# Designing a minibinder against RsbW

The target is the serine-protein kinase RsbW from Actinomycetes.

Target sequence: MTGGRAGNPNRMIQRDADGTGGPAAAAPAVELRLPANGELLFLARLVAEDIASSAEFALDEVADLRLAVDEAVAAQARRADDGAVLECAFRCAGRMTVTVATTSSWAFPPGPDEVGWHILRALTDALDAWTEPAPGTDGWRLCVEFAMKPFPGQR

Starting minibinder: SIVIIDIAGLQPLIEELKKLAKKGLKDDDYVELKVYNKKGKSKTARVNAYQMIQFDPYDFIKVLRQ

Predicted complex (target, then binder):
Amino acid sequence: MTGGRAGNPNRMIQRDADGTGGPAAAAPAVELRLPANGELLFLARLVAEDIASSAEFALDEVADLRLAVDEAVAAQARRADDGAVLECAFRCAGRMTVTVATTSSWAFPPGPDEVGWHILRALTDALDAWTEPAPGTDGWRLCVEFAMKPFPGQR
Amino acid sequence: SIVIIDIAGLQPLIEELKKLAKKGLKDDDYVELKVYNKKGKSKTARVNAYQMIQFDPYDFIKVLRQ
């Protein structure tokens, strides 16, 4: 496999091919919005830690989740336009699923040509990235999504 | 199994936002937190230094307990 594929099996999480404008179809447990550029990006890590503790992740699983969130957030922050908002959604239904989205004048989401992508692949059980038109603008909505399961044997 | 976030799970985040509020940050930037309960109802709070000081965390507890 020559790598570079953004469309890995993450599709079991529902990439929302249904085009759901409906907000309730896959409600997350927590949504966090913050400036994509600046000093507040660490808040995404804190939310992830709080949720993982509630989901009874072992300490090393929490550490892996923190690193994955940090990488996904950093990748999106590098692409975000000035003044853009970073939207993080945390879903906990059998798996921890995190989606990080922002708006950008560039249409190219994170991918295998970055070191951070390979870090994400190593830390997660599923990883995907895609782009869609941003509503009401000429720009793009860039999305990165990953999933992780608790490790039953890590207690 | 579905993870339910309670107020204790949000405590580290709340404490960090309180520290930011005490520093007197004046940016127009904001943080928005939305938390869902088991029934799909949600509570949203916009937070910057000034707004976090002005809202009651108990409002989140009410949503989370529904």
């Amino acid at each position: 496999m020559t790598g570079g594929r953004a469309g890995n099996p993450n599709r079991m999480i529902q990439r929302d091919a249904d085009g759901t404008g409906g907000p309730a179809a896959a409600a997350p447990a927590v949504e966090l919005r913050l400036p994509a550029n600046g000093e507040l990006l660490f808040l995404a890590r804190l939310v992830a830690e709080d949720i993982a503790s509630s989901a009874e992740f072992a300490l090393d699983e929490v550490a892996d989740l923190r690193l994955a969130v940090d990488e996904a957030v950093a990748a999106q922050a590098r692409r975000a336009d000035d003044g853009a908002v970073l939207e993080c959604a945390f879903r906990c239904a059998g798996r921890m699923t995190v989606t990080v989205a922002t708006t950008s004048s560039w249409a190219f989401p994170p991918g295998p040509d970055e070191v951070g992508w390979h870090i994400l692949r190593a830390l997660t059980d599923a990883l995907d990235a895609w782009t869609e038109p941003a509503p009401g603008t000429d720009g793009w909505r860039l999305c990165v999504e990953f999933a992780m399961k608790p490790f039953p044997g890590q207690r | 199994s579905i993870v339910i976030i309670d107020i204790a799970g949000l405590q580290p985040l709340i404490e960090e936002l309180k520290k930011l509020a005490k520093k007197g940050l004046k940016d127009d930037d904001y943080v928005e937190l939305k938390v869902y309960n088991k029934k799909g109802k949600s509570k949203t709070a916009r937070v910057n230094a000034y707004q976090m000081i002005q809202f009651d965390p108990y409002d989140f507890i009410k949503v989370l307990r529904q």

All structures and binding outcomes here are computed predictions, and none has been measured.

## Step 1: K43->V

Binder K43 lies in the second strand and has no lasting contact with the target. If the budget covers only variants that improve binding, does K43->V qualify?

Prediction: It qualifies; computed binding rises sharply, and this variant becomes the running best.

V43 makes no lasting contact either, so contacts do not explain the gain. Valine favors strands and may steady the binder's own sheet.

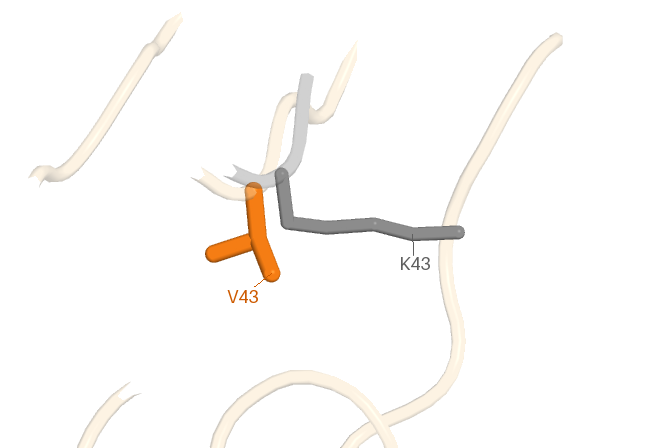
K43->V, with the old side chain gray and the new one orange; target residues, blue in these close-ups, are too distant to appear. In every panel, a dashed line is a polar contact in that particular model; some don't hold up in repeat predictions, and the text doesn't count them.

## Step 2: E16->K

E16, in the binder's first helix, rests against target F42 and L46. Does reversing its charge with E16->K help or hurt?

Prediction: It hurts modelled binding, and E16 stays.

K16 keeps L46 but loses F42. Binder L20 moves from target L40 to F42, binder L17 and L25 pick up target L43 and L40, and binder Y30 leaves target V85. The helix seems to settle into a less favorable position.

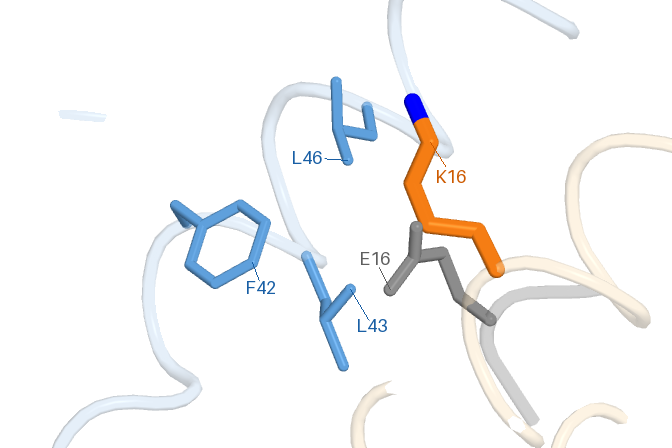
E16->K beside target F42, L43 and L46.

## Step 3: L33->Y/K39->I

Binder L33, in the first strand, only grazes target V30, E31, L32 and V47, while binder K39 sits in a loop with no stable target contact. Is it correct to say that L33->Y/K39->I outperforms the running best?

Prediction: Incorrect; it is expected to bind far more weakly and is dropped.

The variant cannot be placed reliably on the target. Tyrosine may be too bulky at the strand's edge, or isoleucine may disturb the loop; the pair does not separate these possibilities.

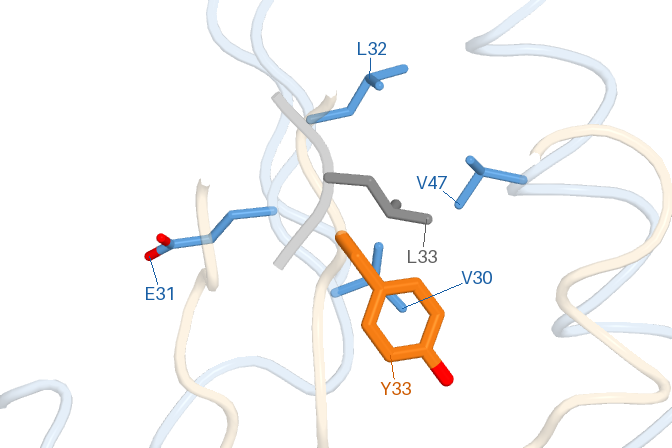
L33->Y near target V30, E31, L32 and V47, with the variant laid onto the earlier design's pose.

## Step 4: Q51->E

Binder Q51 is a loop residue with no persistent target contact. With room only for improvements, does Q51->E earn a place?

Prediction: It doesn't; computed binding is essentially flat, so Q51 stays.

E51 also stays clear of the target, which probably explains why the added negative charge matters so little.

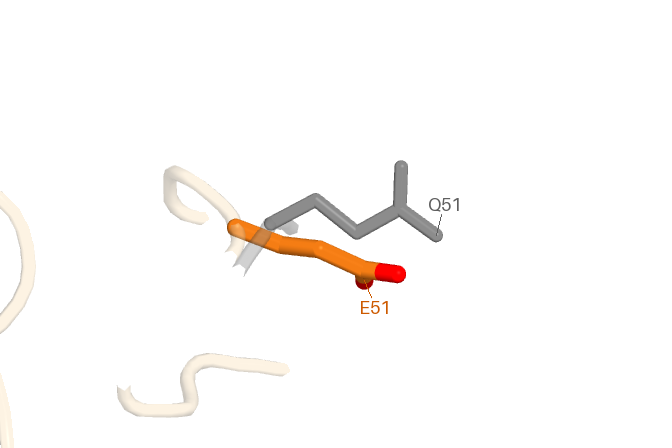
Q51->E, with no target residue near enough to draw.

## Step 5: V3->D

V3, in a loop at the binder's N-terminus, leans on target F151 in the running best. Does V3->D help or hurt?

Prediction: Neither; modelled binding is about the same, and V3 is retained.

D3 finds no regular partner on the target. Aspartate is a poor replacement for valine against an aromatic ring, so the F151 contact appears to contribute little in this pose.

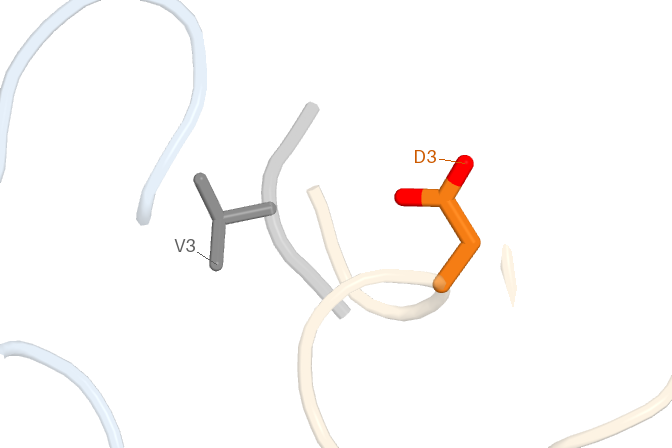
V3->D, with the old binder laid onto the new pose and no target residue within drawing range.

## Step 6: E16->L

Binder E16 lies against target F42 and L46, both hydrophobic. Is it correct that E16->L binds better than the running best?

Prediction: Incorrect; it underperforms in predicted binding and is set aside.

L16 touches target L43 in place of F42 and L46, and binder L20 loses target L40. Like lysine, leucine gives up F42. Glutamate's particular reach and polar tip may seat this helix better than a plainly hydrophobic side chain does.

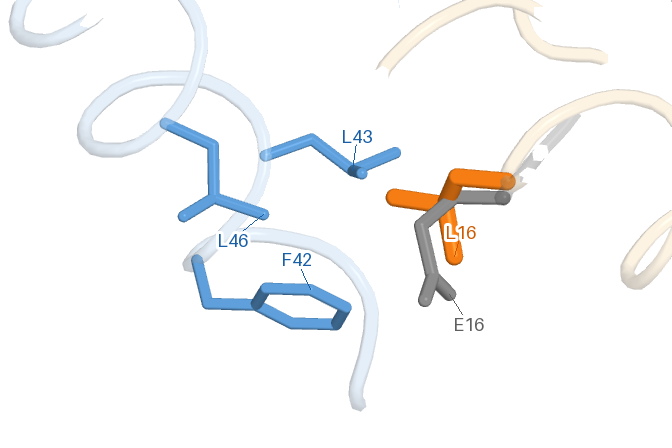
E16->L among target F42, L43 and L46.

## Step 7: E32->A/Y36->V

Both positions belong to the binder's first strand. E32 forms a backbone hydrogen bond and a salt bridge with target R33. Y36 covers target P28, A29 and E31, hydrogen-bonding to E31 and, backbone to backbone, to A29. If only gains are affordable, does E32->A/Y36->V qualify?

Prediction: It doesn't; expected binding falls steeply, and the pair is rejected.

No dependable binding pose emerges. Removing a salt bridge and an aromatic ring together plausibly loosens the strand pairing, but neither substitution can be blamed alone.

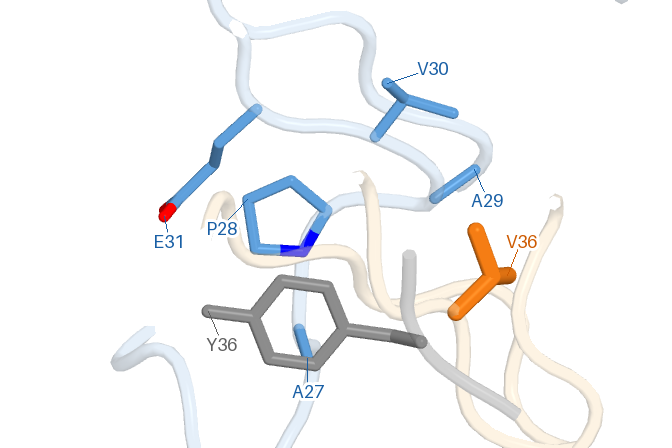
Y36->V beside target A27 through E31, with the variant laid onto the earlier design's pose.

## Step 8: Y36->F

Binder Y36 lays its ring over target P28, A29 and E31 and hydrogen-bonds to E31. Does removing its hydroxyl with Y36->F help or hurt?

Prediction: It helps computed binding, and F36 joins V43 in the running best.

F36 preserves the packing and the backbone bond to target A29. The hydrogen bond to E31 goes, and binder K34 now lies near the like-charged target R33. Neither change obviously explains a gain, but the ring seems to be what counts, and it may settle more easily without a polar group to accommodate.

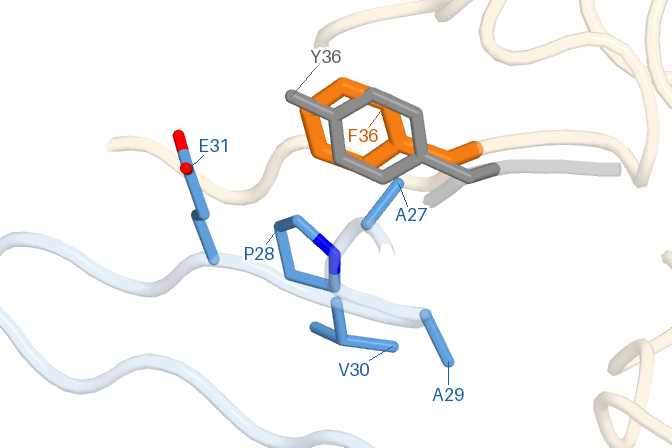
Y36->F against target A27, P28, A29, V30 and E31.

## Step 9: L10->N/K34->R

Binder L10, in the first helix, just brushes target D50. Binder K34 pairs its backbone with target E31 and sits close to target R33. Is it correct that L10->N/K34->R outperforms the running best?

Prediction: Incorrect; predicted binding is much weaker, and neither substitution is kept.

The model gives no trustworthy placement. Asparagine is a poor helix former and could weaken the fold, while arginine keeps a positive charge near R33. Either or both may be responsible.

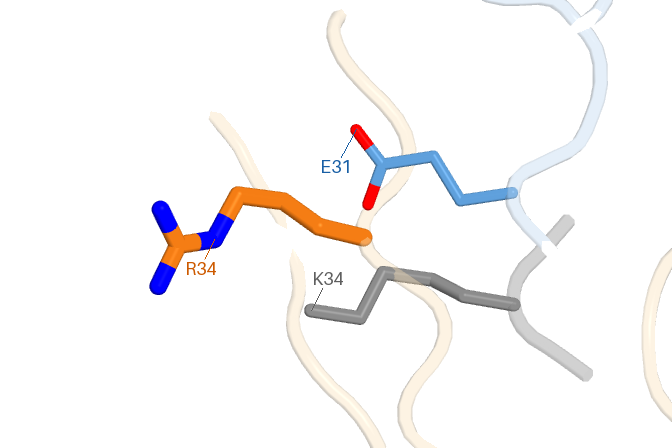
K34->R next to target E31, with the variant laid onto the earlier design's pose.

## Step 10: V35->M

V35, in the binder's first strand, nestles against target V30. On a budget reserved for better binders, does V35->M make the cut?

Prediction: It doesn't; modelled binding drops a long way, so V35 remains.

M35 only skims target A29 and V30. Binder L13 loses target L46, binder E16 gains target L43, and binder K34 moves away from target R33. A long, flexible methionine probably supports the paired strands less well than compact, branched valine, with effects reaching the helix.

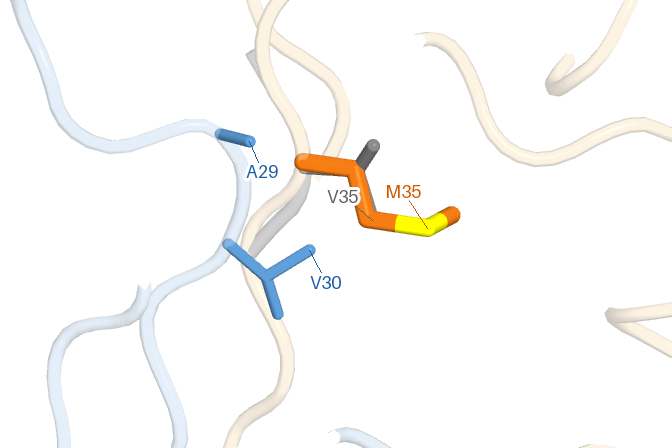
V35->M beside target A29 and V30.

## Step 11: E16->D/V31->A

Binder E16 meets target F42 and L46 from the helix, and binder V31 meets target L34 and L43 from the first strand. Does E16->D/V31->A help or hurt?

Prediction: It hurts computed binding badly and is discarded.

The binder's position becomes uncertain. Both side chains get shorter, so aspartate may fall short of F42 and alanine may leave a gap between the leucines. Their separate effects are unknown.

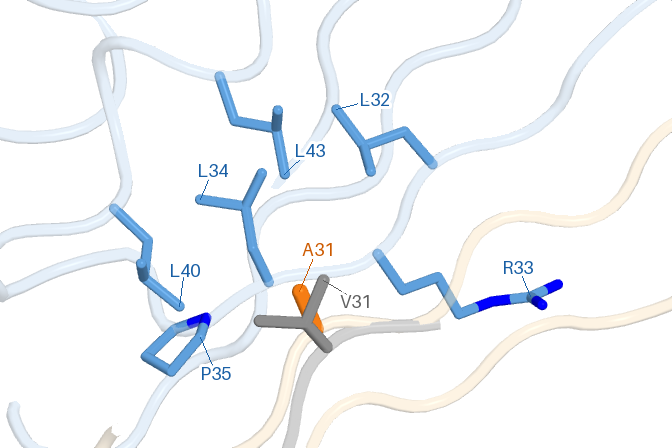
V31->A facing target L32, R33, L34, P35, L40 and L43.

## Step 12: Y30->M

Binder Y30, early in the first strand, sits against target R33 and V85. Is it correct to rank Y30->M above the running best?

Prediction: Incorrect; it is predicted to bind far less well, and Y30 stays.

This single substitution leaves the complex without a convincing pose. Tyrosine's broad, rigid ring likely gives the arginine and valine a surface that methionine cannot supply.

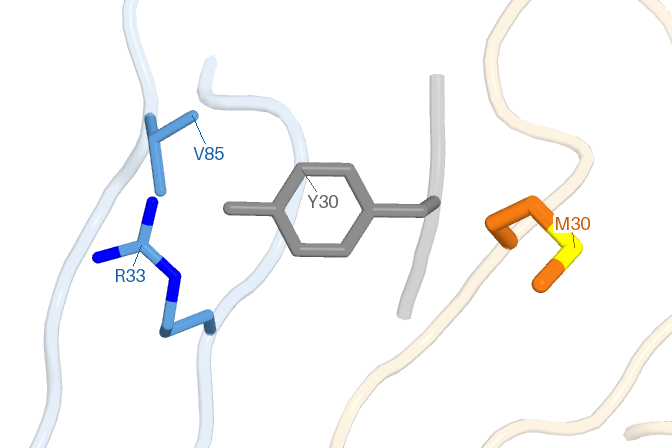
Y30->M near target R33 and V85.

## Step 13: E16->V/Y30->M

Binder E16 contacts target F42 and L46, and binder Y30 contacts target R33 and V85. If only stronger binders are funded, does E16->V/Y30->M qualify?

Prediction: It doesn't; expected binding is far lower, and the running best is unchanged.

Again no reliable pose is found. Y30->M does that by itself, so we learn only that valine at position 16 does not rescue it.

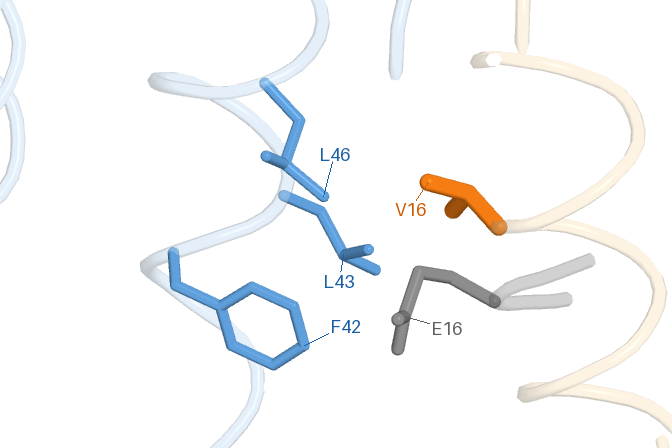
E16->V by target F42, L43 and L46, with the variant laid onto the earlier design's pose.

## Step 14: E32->Q/Y50->E

Binder E32 holds target R33 through a backbone hydrogen bond and a salt bridge, while binder Y50, in a loop, has no sustained target contact. Does E32->Q/Y50->E help or hurt?

Prediction: It helps modelled binding, and both substitutions enter the running best.

Q32 keeps the backbone bond without the salt bridge, and E50 stays off the target. Target V30 gains contact with binder I5 and loses it with binder V35, while binder K34 moves clear of target R33. The salt bridge appears dispensable here, though the gain cannot be assigned to either substitution.

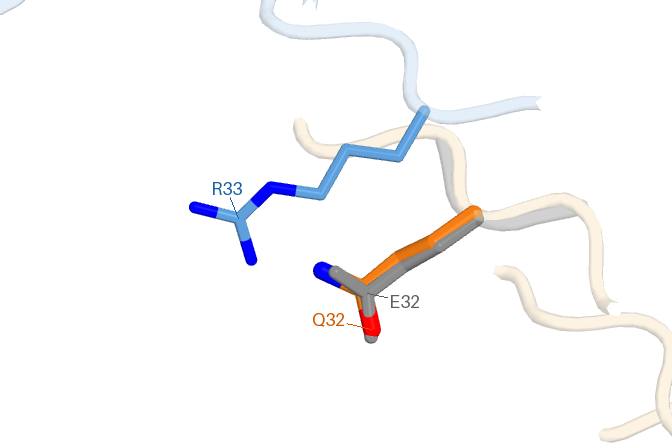
E32->Q alongside target R33.

## Step 15: E16->K

In the updated running best, binder E16 still lies on target F42 and L46. Is it correct that E16->K outperforms this design?

Prediction: Incorrect; computed binding is much worse, and E16 is kept.

K16 loses F42 and only glances off L46, while binder L17 and L20 pick up target L43 and F42. Binder V3 loses target S54 and its backbone bond to C92, and binder Y30 loses target V85. This wider disruption may explain why the penalty exceeds that in step 2.

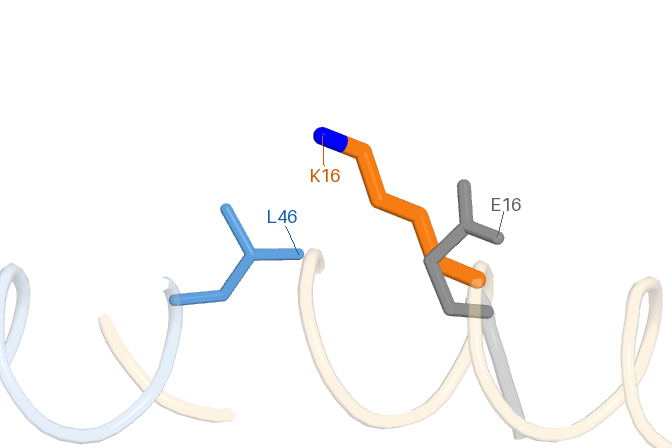
E16->K near target L46, with the old binder laid onto the new pose.

## Step 16: V3->D

Binder V3 now tucks against target S54, A55 and C92 and forms a backbone hydrogen bond with C92. With a budget for improvements only, does V3->D qualify?

Prediction: It doesn't; predicted binding falls sharply, so V3 stays.

D3 holds none of these contacts. The substitution was neutral in step 5, when valine touched only target F151. Here valine seems to anchor the N-terminus in a largely nonpolar site unsuited to a carboxylate.

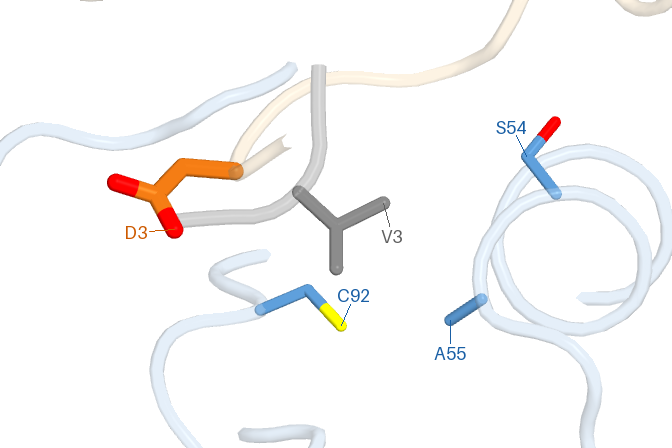
V3->D beside target S54, A55 and C92.

## The resulting design

The overall best carries E32->Q/Y36->F/K43->V/Y50->E. It is predicted to bind far better than the start, with a confidently modelled interface.

Its sequence: SIVIIDIAGLQPLIEELKKLAKKGLKDDDYVQLKVFNKKGKSVTARVNAEQMIQFDPYDFIKVLRQ

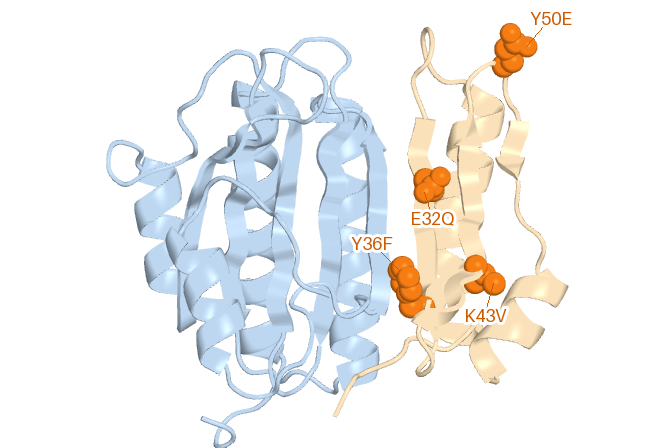
The whole final complex, with the target pale blue, the binder pale orange and side chains that differ from the start as orange spheres.

## What this target wants

The predictions favor a binder strand paired with the target's edge, with backbone bonds from binder positions 32, 34 and 36 to target R33, E31 and A29. Along it, they favor tyrosine at 30 against target V85, compact valine at 35, and phenylalanine at 36 over target A27, P28, A29 and E31. Position 32 can be neutral. Binder V31 meets target L34 and L43, though it was never changed alone.

On the binder's helix, they favor glutamate at 16 against target F42 and L46. Binder L13 and L20 supply hydrophobic contact with target L46, V47 and L40, and binder K23 forms a salt bridge with target E39, all untested by substitution. At the N-terminus, nonpolar V3 and I5 cover the target patch around V30, I51, A55 and C92. Away from the interface, valine is preferred to lysine at binder position 43.

The predictions disfavor lysine or leucine at binder position 16, methionine at 30 or 35, and aspartate at 3 once that residue is seated against target C92.